# Reading a nanobody interface on ribosomal protein bS20

The target is bS20, a protein of the small ribosomal subunit, here from a candidate-phyla bacterium. The site is a mostly helical surface that mixes charged, polar and hydrophobic side chains, and the binder is a nanobody. All structures and binding changes here are computational predictions, not experimental observations.

Target sequence: MPIKDAGKKDVRQNERRQVRNLRKKRELHDLIQDFDNAIKDEKFAEAEQMLPTIQKKLDKASNSFLKRGRAQRKVSRLNKRLNTAKASA

Starting nanobody: EVQLVESGGGVVQPGGSLRLSCVASRIISSINSKAWYRQTPGNQRDWLATILRGGDLLYADSVKGRFTVSRDNAKNTVYLQMNSLRPEDTALYYCRDTNTDYWGQGTLVTVSS

Co-folded model of the target and the binder:
């Protein structure tokens, strides 16, 4: 059994994983952008309802491609951003 | 130039149902987040529901369990299914593309006995 055949399978599996992770990173980036836009437009009820969804996706990302400490800091910063914006409105 | 068109509004009895449609022009990406709002005379527009780019659904507490948002990307259309309608749901209903901040003209829903 040539080792090259096993290595080709591993390379393709790694490439598919990288594609999935890039898609999830883009989805998370877009969602956080939507959150920030909602705050800017003073759509606070909509922004508030986004937070559970963002937290869920950040938690899932911390199981794969994002360090858990970064995920928790991001959630904390988004909560603070919303609360500060609501108090200033 | 009209970029979003709402339809499906009308008169319905309490307890009834309506399905609203929001058709977006081809220049608006079908995967953009879309939101539904409503407005009564003398009041600001109230946010009701959003379908996010990833397909996740958000609802205001006032409509959870009664309203459902869905999307047909092939038709560039977002729907609002409204069930168990009440007189206080009477309003002008708007569709918004949250990425471009385009709004439709609104479609009137009247719930009366």
């Amino acid at each position: 059994m040539p080792i090259k055949d096993a290595g080709k399978k591993d390379v393709r599996q790694n490439e598919r994983r990288q594609v999935r992770n890039l898609r999830k990173k883009r989805e998370l980036h877009d969602l956080i952008q939507d959150f920030d836009n909602a705050i800017k437009d003073e759509k606070f009820a909509e922004a508030e309802q986004m937070l559970p969804t963002i937290q869920k996706k950040l938690d899932k990302a911390s199981n794969s491609f994002l360090k858990r400490g970064r995920a928790q800091r991001k959630v904390s910063r988004l909560n603070k951003r919303l609360n500060t914006a609501k108090a200033s409105a | 130039e009209v970029q979003l068109v709402e339809s499906g509004g009308g008169v319905v009895q309490p307890g009834g149902s309506l399905r609203l449609s929001c058709v977006a022009s081809r220049i608006i990406s079908s995967i953009n987040s879309k939101a539904w709002y409503r407005q009564t005379p003398g009041n600001q527009r109230d946010w009701l529901a959003t379908i996010l780019r990833g397909g996740d659904l958000l609802y205001a507490d006032s409509v959870k369990g009664r309203f459902t948002v869905s999307r047909d990307n092939a038709k560039n259309t977002v729907y609002l299914q409204m069930n168990s309608l009440r007189p206080e749901d009477t309003a002008l209903y708007y569709c918004r593309d949250t990425n471009t901040d385009y709004w439709g003209q609104g479609t009137l829903v009247t719930v009366s006995s």

Numbering runs sequentially along each chain, not by an antibody scheme. The site stretches roughly from the target's E27 to K57, with its K43 in a loop. At the outset, the nanobody's framework meets the target's K43, A45, E46 and Q49, CDR1 reaches the target's D34, CDR2 lies against its L31, M50 and T53, and CDR3 approaches its D41.

Each round mutates the current lead, the best design so far, and is judged against it. Mutations always refer to the nanobody.

## Round 1: T100N and D101N

What happens when T100N and D101N put neighboring asparagines into CDR3?

Result: The modelled interaction gets stronger, and this variant becomes the current lead. D101 places a negative charge near the target's D41, whereas neutral N101 rests against that residue. Position 100 has no stable contact either way. Elsewhere, the binder's R96 gains a salt bridge to the target's E46, and the binder's T98 packs against the target's D34 and hydrogen-bonds to its E46. Relief of charge repulsion is a plausible cause, though the mutations are not tested separately.

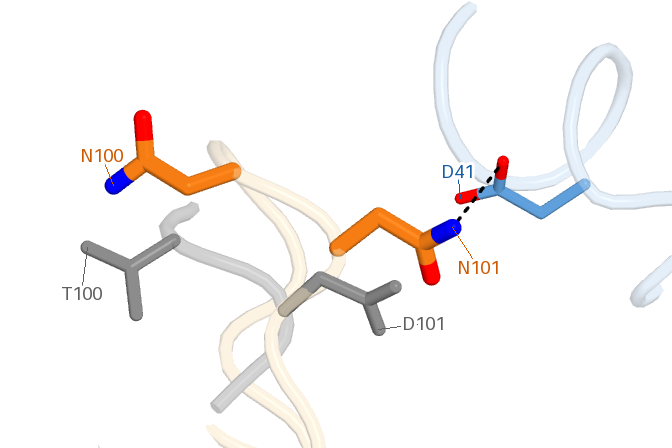
D101N and T100N near the target's D41, with old side chains in gray, new ones in orange and target residues in blue. Throughout, dashed lines are the polar contacts of just the one model drawn; the text goes by what most predictions agree on, which may be fewer bonds.

## Round 2: A35L and D56S

How does the design respond to A35L in CDR1 together with D56S in CDR2?

Result: Computed binding goes down sharply, and the variant cannot be placed reliably on the target. In the current lead, A35 only grazes the target's E46, while D56 lies against the target's T53 and forms a salt bridge with its K57. Leucine may crowd the interface and serine gives up the charge, but either could be responsible.

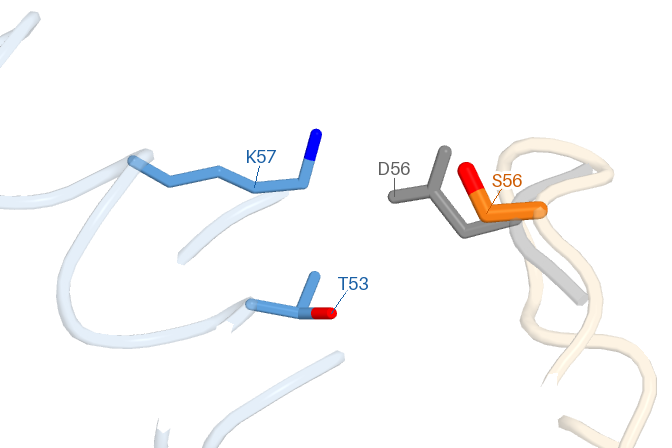
D56S near the target's T53 and K57, with the variant laid onto the earlier design's pose.

## Round 3: D56Q and N101D

What follows from D56Q in CDR2 combined with N101D in CDR3?

Result: The pair is predicted to be very damaging, with no trustworthy bound structure. Glutamine cannot reproduce D56's salt bridge to the target's K57, and aspartate at 101 could restore the repulsion with the target's D41. Both explanations are inferences.

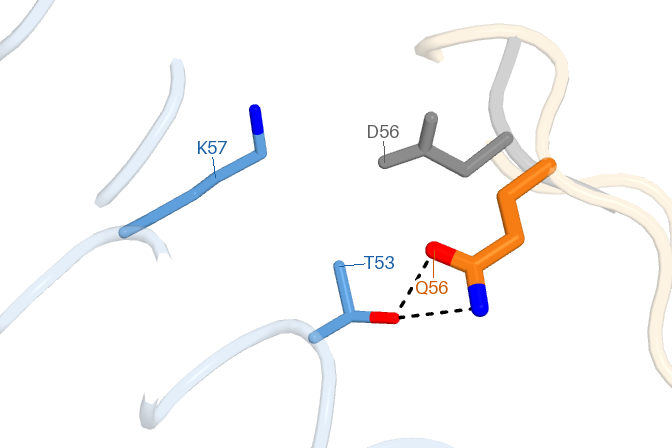
D56Q beside the target's T53 and K57.

## Round 4: L58F and N99S

What do L58F in CDR2 and N99S in CDR3 do together?

Result: This variant is predicted to bind far worse, and its placement is uncertain. The current lead's L58 nestles against the target's Q49 and M50, while its N99 hydrogen-bonds to the target's D34 and makes a backbone hydrogen bond with the target's N37. A ring may be too bulky for the first position, or serine too short for the second.

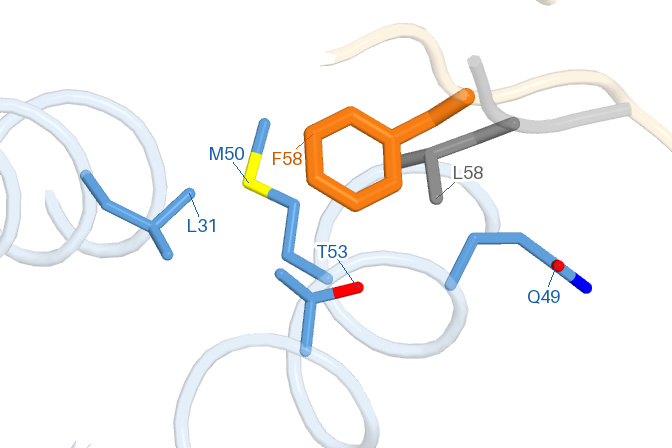
L58F among the target's L31, Q49, M50 and T53.

## Round 5: Y59L

Does Y59L, exchanging a CDR2 ring for an aliphatic side chain, make a difference?

Result: The mutation is predicted to be harmless but no gain, so the current lead stays. Y59 only brushes the target's Q49, and leucine makes no lasting contact, suggesting that this side chain contributes little. The binder's T98 contacts and N99's backbone bond also disappear, at no evident cost.

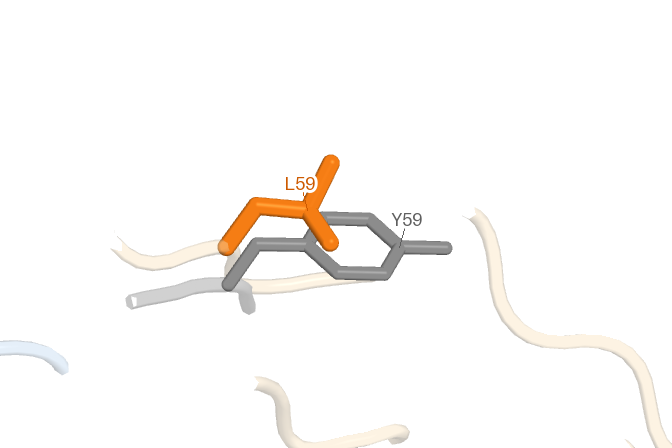
Y59L, with no target residue close enough to be drawn.

## Round 6: S33V

What is the effect of S33V in CDR1?

Result: Computed binding stays about level, and valine is not kept. S33 hydrogen-bonds to the target's D34, which valine, lacking a hydroxyl, hardly reaches. The same CDR3 contacts vanish as in round 5. Meanwhile, the binder's T50 packs against the target's E46, and the binder's R53 bonds to the backbone of the target's D30, perhaps offsetting the losses.

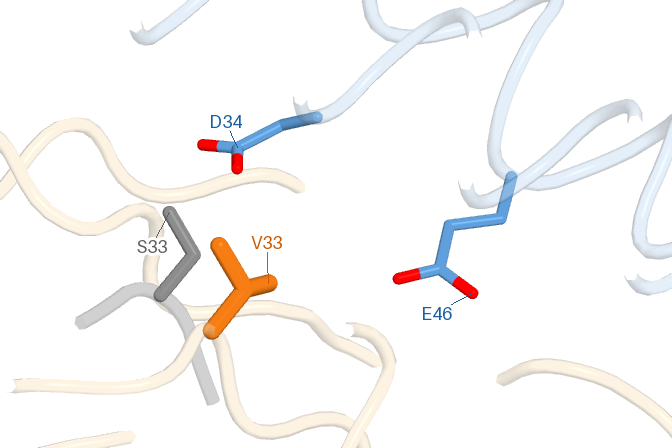
S33V with the target's D34 and E46.

## Round 7: N101Y

How does N101Y, which puts an aromatic ring in CDR3, fare?

Result: The modelled interaction gets much weaker. Tyrosine keeps asparagine's packing against the target's D41 and even adds a hydrogen bond. However, the binder's R96 loses its salt bridge to the target's E46, and the binder's T98 loses its contacts. The ring may disturb the loop, although similar T98 losses are tolerated in rounds 5 and 6, so the contacts explain the drop only partly.

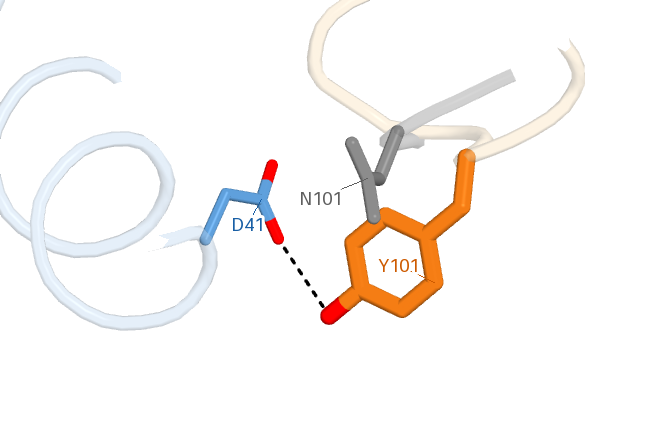
N101Y beside the target's D41.

## Round 8: G54A and L58F

What happens when G54A and L58F enlarge two CDR2 residues?

Result: The combination is predicted to be very harmful, and no dependable binding geometry emerges. In the current lead, G54 skims the target's E27 and L58 sits against the target's Q49 and M50. Phenylalanine at 58 is shared with round 4, which makes it a suspect, but alanine could also restrict a turn that relies on glycine's flexibility.

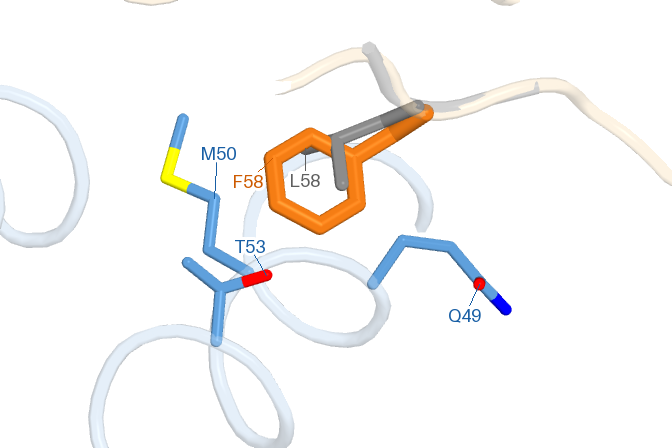
L58F near the target's Q49, M50 and T53, with the variant laid onto the earlier design's pose.

## Round 9: R53W and L58H

What comes of the CDR2 mutations R53W and L58H?

Result: Computed binding falls steeply, and the model cannot settle on a bound arrangement. The current lead's R53 packs against the target's D30 and forms a salt bridge with it, a charge pairing that tryptophan cannot offer. Histidine puts a polar ring where L58 meets the target's Q49 and M50. Their separate effects are unknown.

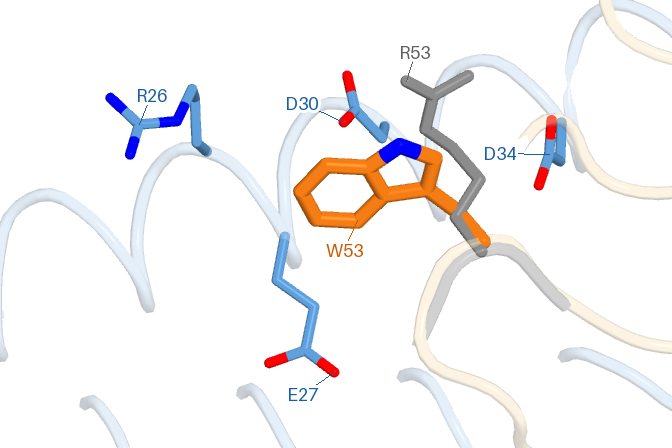
R53W near the target's R26, E27, D30 and D34, with the variant laid onto the earlier design's pose.

## Round 10: N99D

What does N99D, turning a CDR3 amide into an acid, do?

Result: The variant is predicted to bind worse. N99's bonds to the target's D34 and N37 give way to a negative charge close to that same D34, so repulsion is a likely cause. The binder's T98 also loses its contacts, and new packing by the binder's T50 and L52 apparently does not compensate.

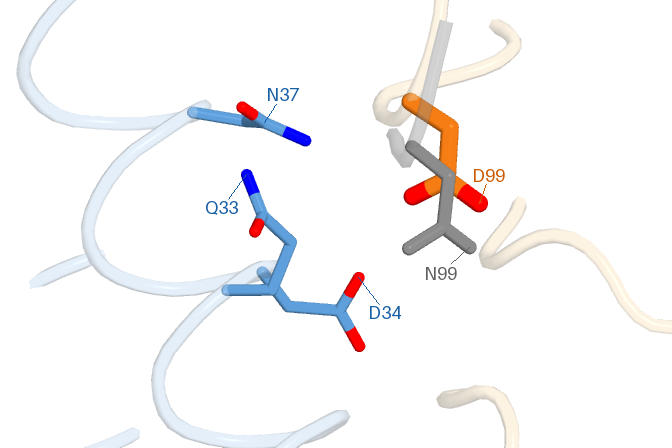
N99D with the target's Q33, D34 and N37.

## Round 11: T98Y

How does the interface respond to T98Y in CDR3?

Result: The mutation is predicted to be advantageous and enters the current lead. Like threonine, tyrosine packs against the target's D34 and hydrogen-bonds to its E46, but it also reaches the target's M50. The ring probably fills more space while preserving a hydroxyl.

Elsewhere, the binder's R45 gains a backbone hydrogen bond with the target's K43, the binder's W47 bonds to the target's E46, and the binder's R53 packs against the target's L31. The gain comes despite losing the binder's D56 salt bridge to the target's K57, the binder's R96 bridge to the target's E46, and N99's backbone bond.

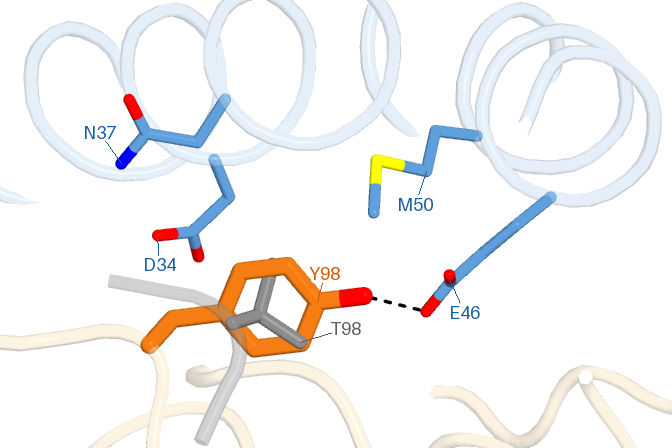
T98Y among the target's D34, N37, E46 and M50.

## Round 12: N99R

What happens when N99R puts a positive charge in CDR3?

Result: Computed binding goes down a long way. N99 has no persistent contact in the current lead, whereas arginine hydrogen-bonds to the target's Q33, and the salt bridges lost in round 11 return. Yet the binder's R45 loses its bond to the target's K43, and the binder's W47 loses contact with the target's A45 and its bond to the target's E46. The long side chain may shift the nanobody at the framework's expense.

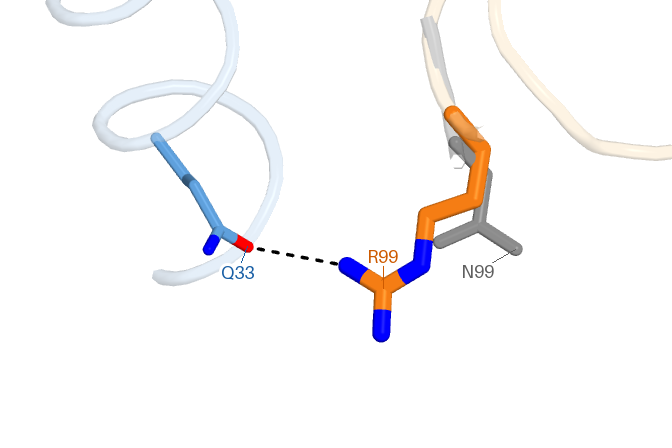
N99R beside the target's Q33.

## Round 13: S33T

Does S33T, adding a methyl group in CDR1, change anything?

Result: This variant is predicted to bind better and becomes the current lead. Threonine retains serine's hydrogen bond to the target's D34 and also packs against it. Similarly shaped valine brings no gain on an earlier lead, which suggests that the extra bulk helps when a hydroxyl accompanies it.

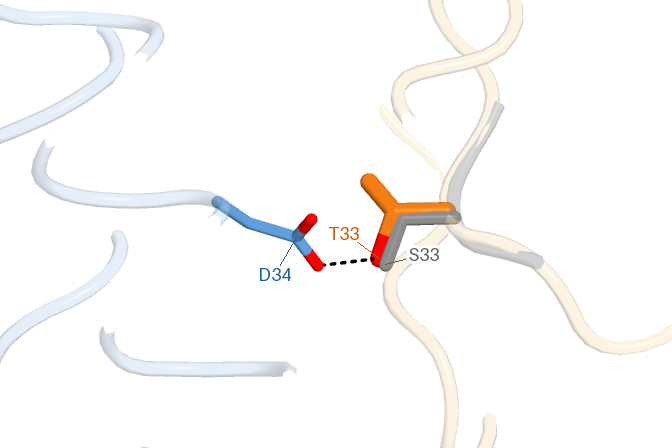
S33T beside the target's D34.

## Round 14: L52F

What is the effect of L52F in CDR2?

Result: The modelled interaction weakens greatly. L52 fits against the target's L31, M50 and T53, but phenylalanine loses the threonine contact. The binder's D56 regains its bridge to the target's K57 while losing a hydrogen bond to the target's T53, and framework contacts with the target's K43 and A45 disappear. Both side chains are hydrophobic, so shape probably makes the difference.

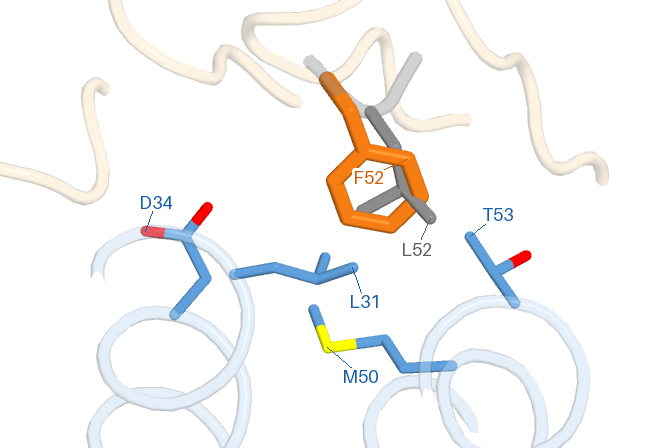
L52F among the target's L31, D34, M50 and T53.

## Round 15: L52I and D56Q

How do L52I and D56Q fare together in CDR2?

Result: The pair is predicted to be harmful. Isoleucine keeps leucine's contacts with the target's L31 and T53 but misses its M50. Glutamine preserves aspartate's hydrogen bond to the target's T53, but loses the packing there and the current lead's salt bridge to the target's K56. Either loss could matter.

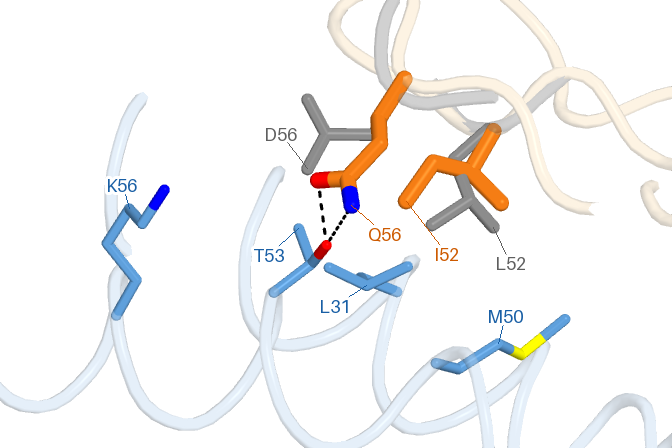
L52I and D56Q with the target's L31, M50, T53 and K56.

## Round 16: N101K

What does the CDR3 mutation N101K do near the target's D41?

Result: Computed binding goes down. N101 now touches the target's D41 only lightly, and lysine forms no stable contact despite its complementary charge. The binder's Y98 also stops packing against the target's N37. Together with round 7, this suggests that larger side chains suit position 101 poorly.

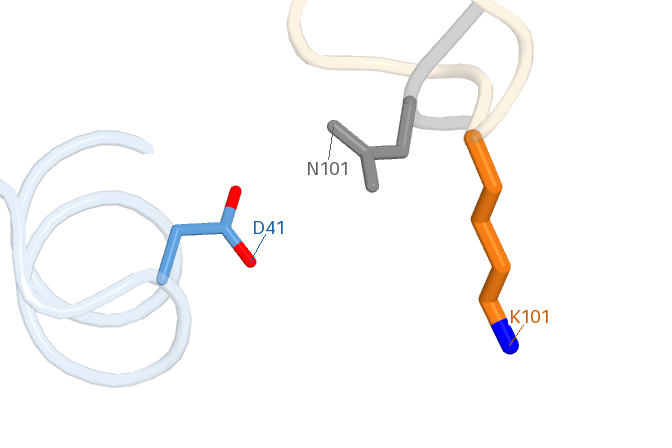
N101K and the target's D41.

## Round 17: A35I and Y98F

What follows from A35I in CDR1 alongside Y98F in CDR3?

Result: The variant is predicted to bind much worse, with no credible placement on the target. The current lead's Y98 packs against the target's D34, N37, A38, E46 and M50, and phenylalanine lacks the hydroxyl for its bond to that glutamate. Isoleucine may also crowd the spot where A35 grazes the same residue. Neither effect is isolated.

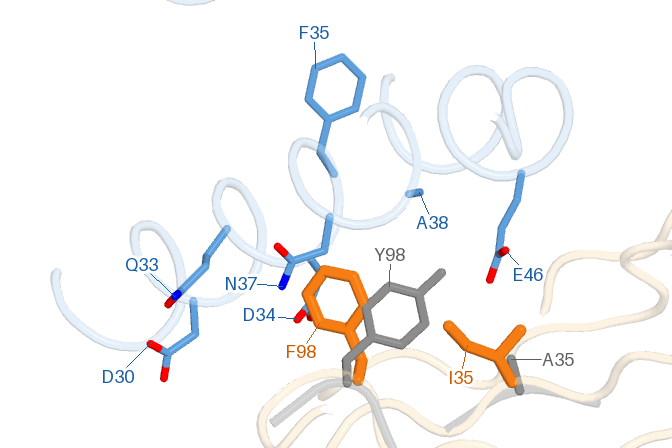
Y98F and A35I with the target's D30, Q33, D34, F35, N37, A38 and E46, the variant laid onto the earlier design's pose.

## Round 18: R96Y

How does the design respond to R96Y in CDR3?

Result: The mutation is predicted to be highly damaging. R96 forms a salt bridge with the target's D41, whereas tyrosine leans on the target's K43. The binder's R45 loses its bond to that lysine, and the binder's L52 separates from the target's M50 and T53, although the binder's D56 regains its bridge to the target's K57. Arginine's charge pairing probably helps hold the whole interface in position.

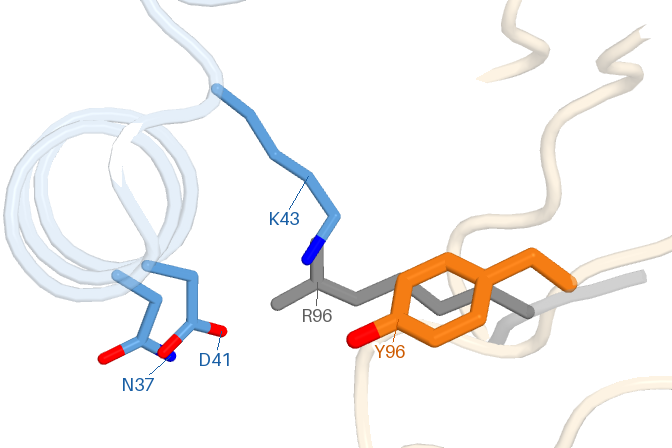
R96Y with the target's N37, D41 and K43.

## What this target wants from a binder

The best design is the lead from round 13, carrying S33T, T98Y, T100N and D101N. It is predicted to bind far better than the starting nanobody, and its interface is modelled with confidence.

Final nanobody: EVQLVESGGGVVQPGGSLRLSCVASRIISSINTKAWYRQTPGNQRDWLATILRGGDLLYADSVKGRFTVSRDNAKNTVYLQMNSLRPEDTALYYCRDYNNNYWGQGTLVTVSS

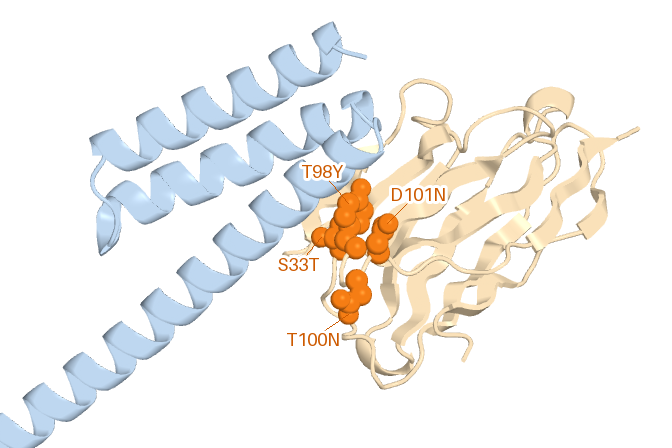
The final complex, with the target in pale blue, the binder in pale orange and side chains that differ from the start as orange spheres.

The predictions favor hydroxyl-bearing side chains that also pack: the binder's T33 against the target's D34, and its Y98 across the target's D34, E46 and M50. The binder's Y37, W47 and T50 also hydrogen-bond to the target's E46, and the binder's R45 makes a backbone bond with the target's K43, though none of these four is mutated here.

For the hydrophobic patch around the target's L31 and M50, the predictions favor keeping leucine at binder positions 52 and 58. They also favor the charge pairs linking the binder's R96 to the target's D41, the binder's R53 to the target's D30 and D34, and the binder's D56 to the target's K56. The evidence at binder positions 53, 56 and 58 comes only from paired mutations, as does the case for keeping the binder's A35 and G54 small.

At binder positions 99 and 101, compact, neutral asparagine fares best. The predictions argue against acids facing the target's D34 or D41, rings at binder positions 52, 96 and 101, and long basic side chains at 99 or 101, even on this acidic surface.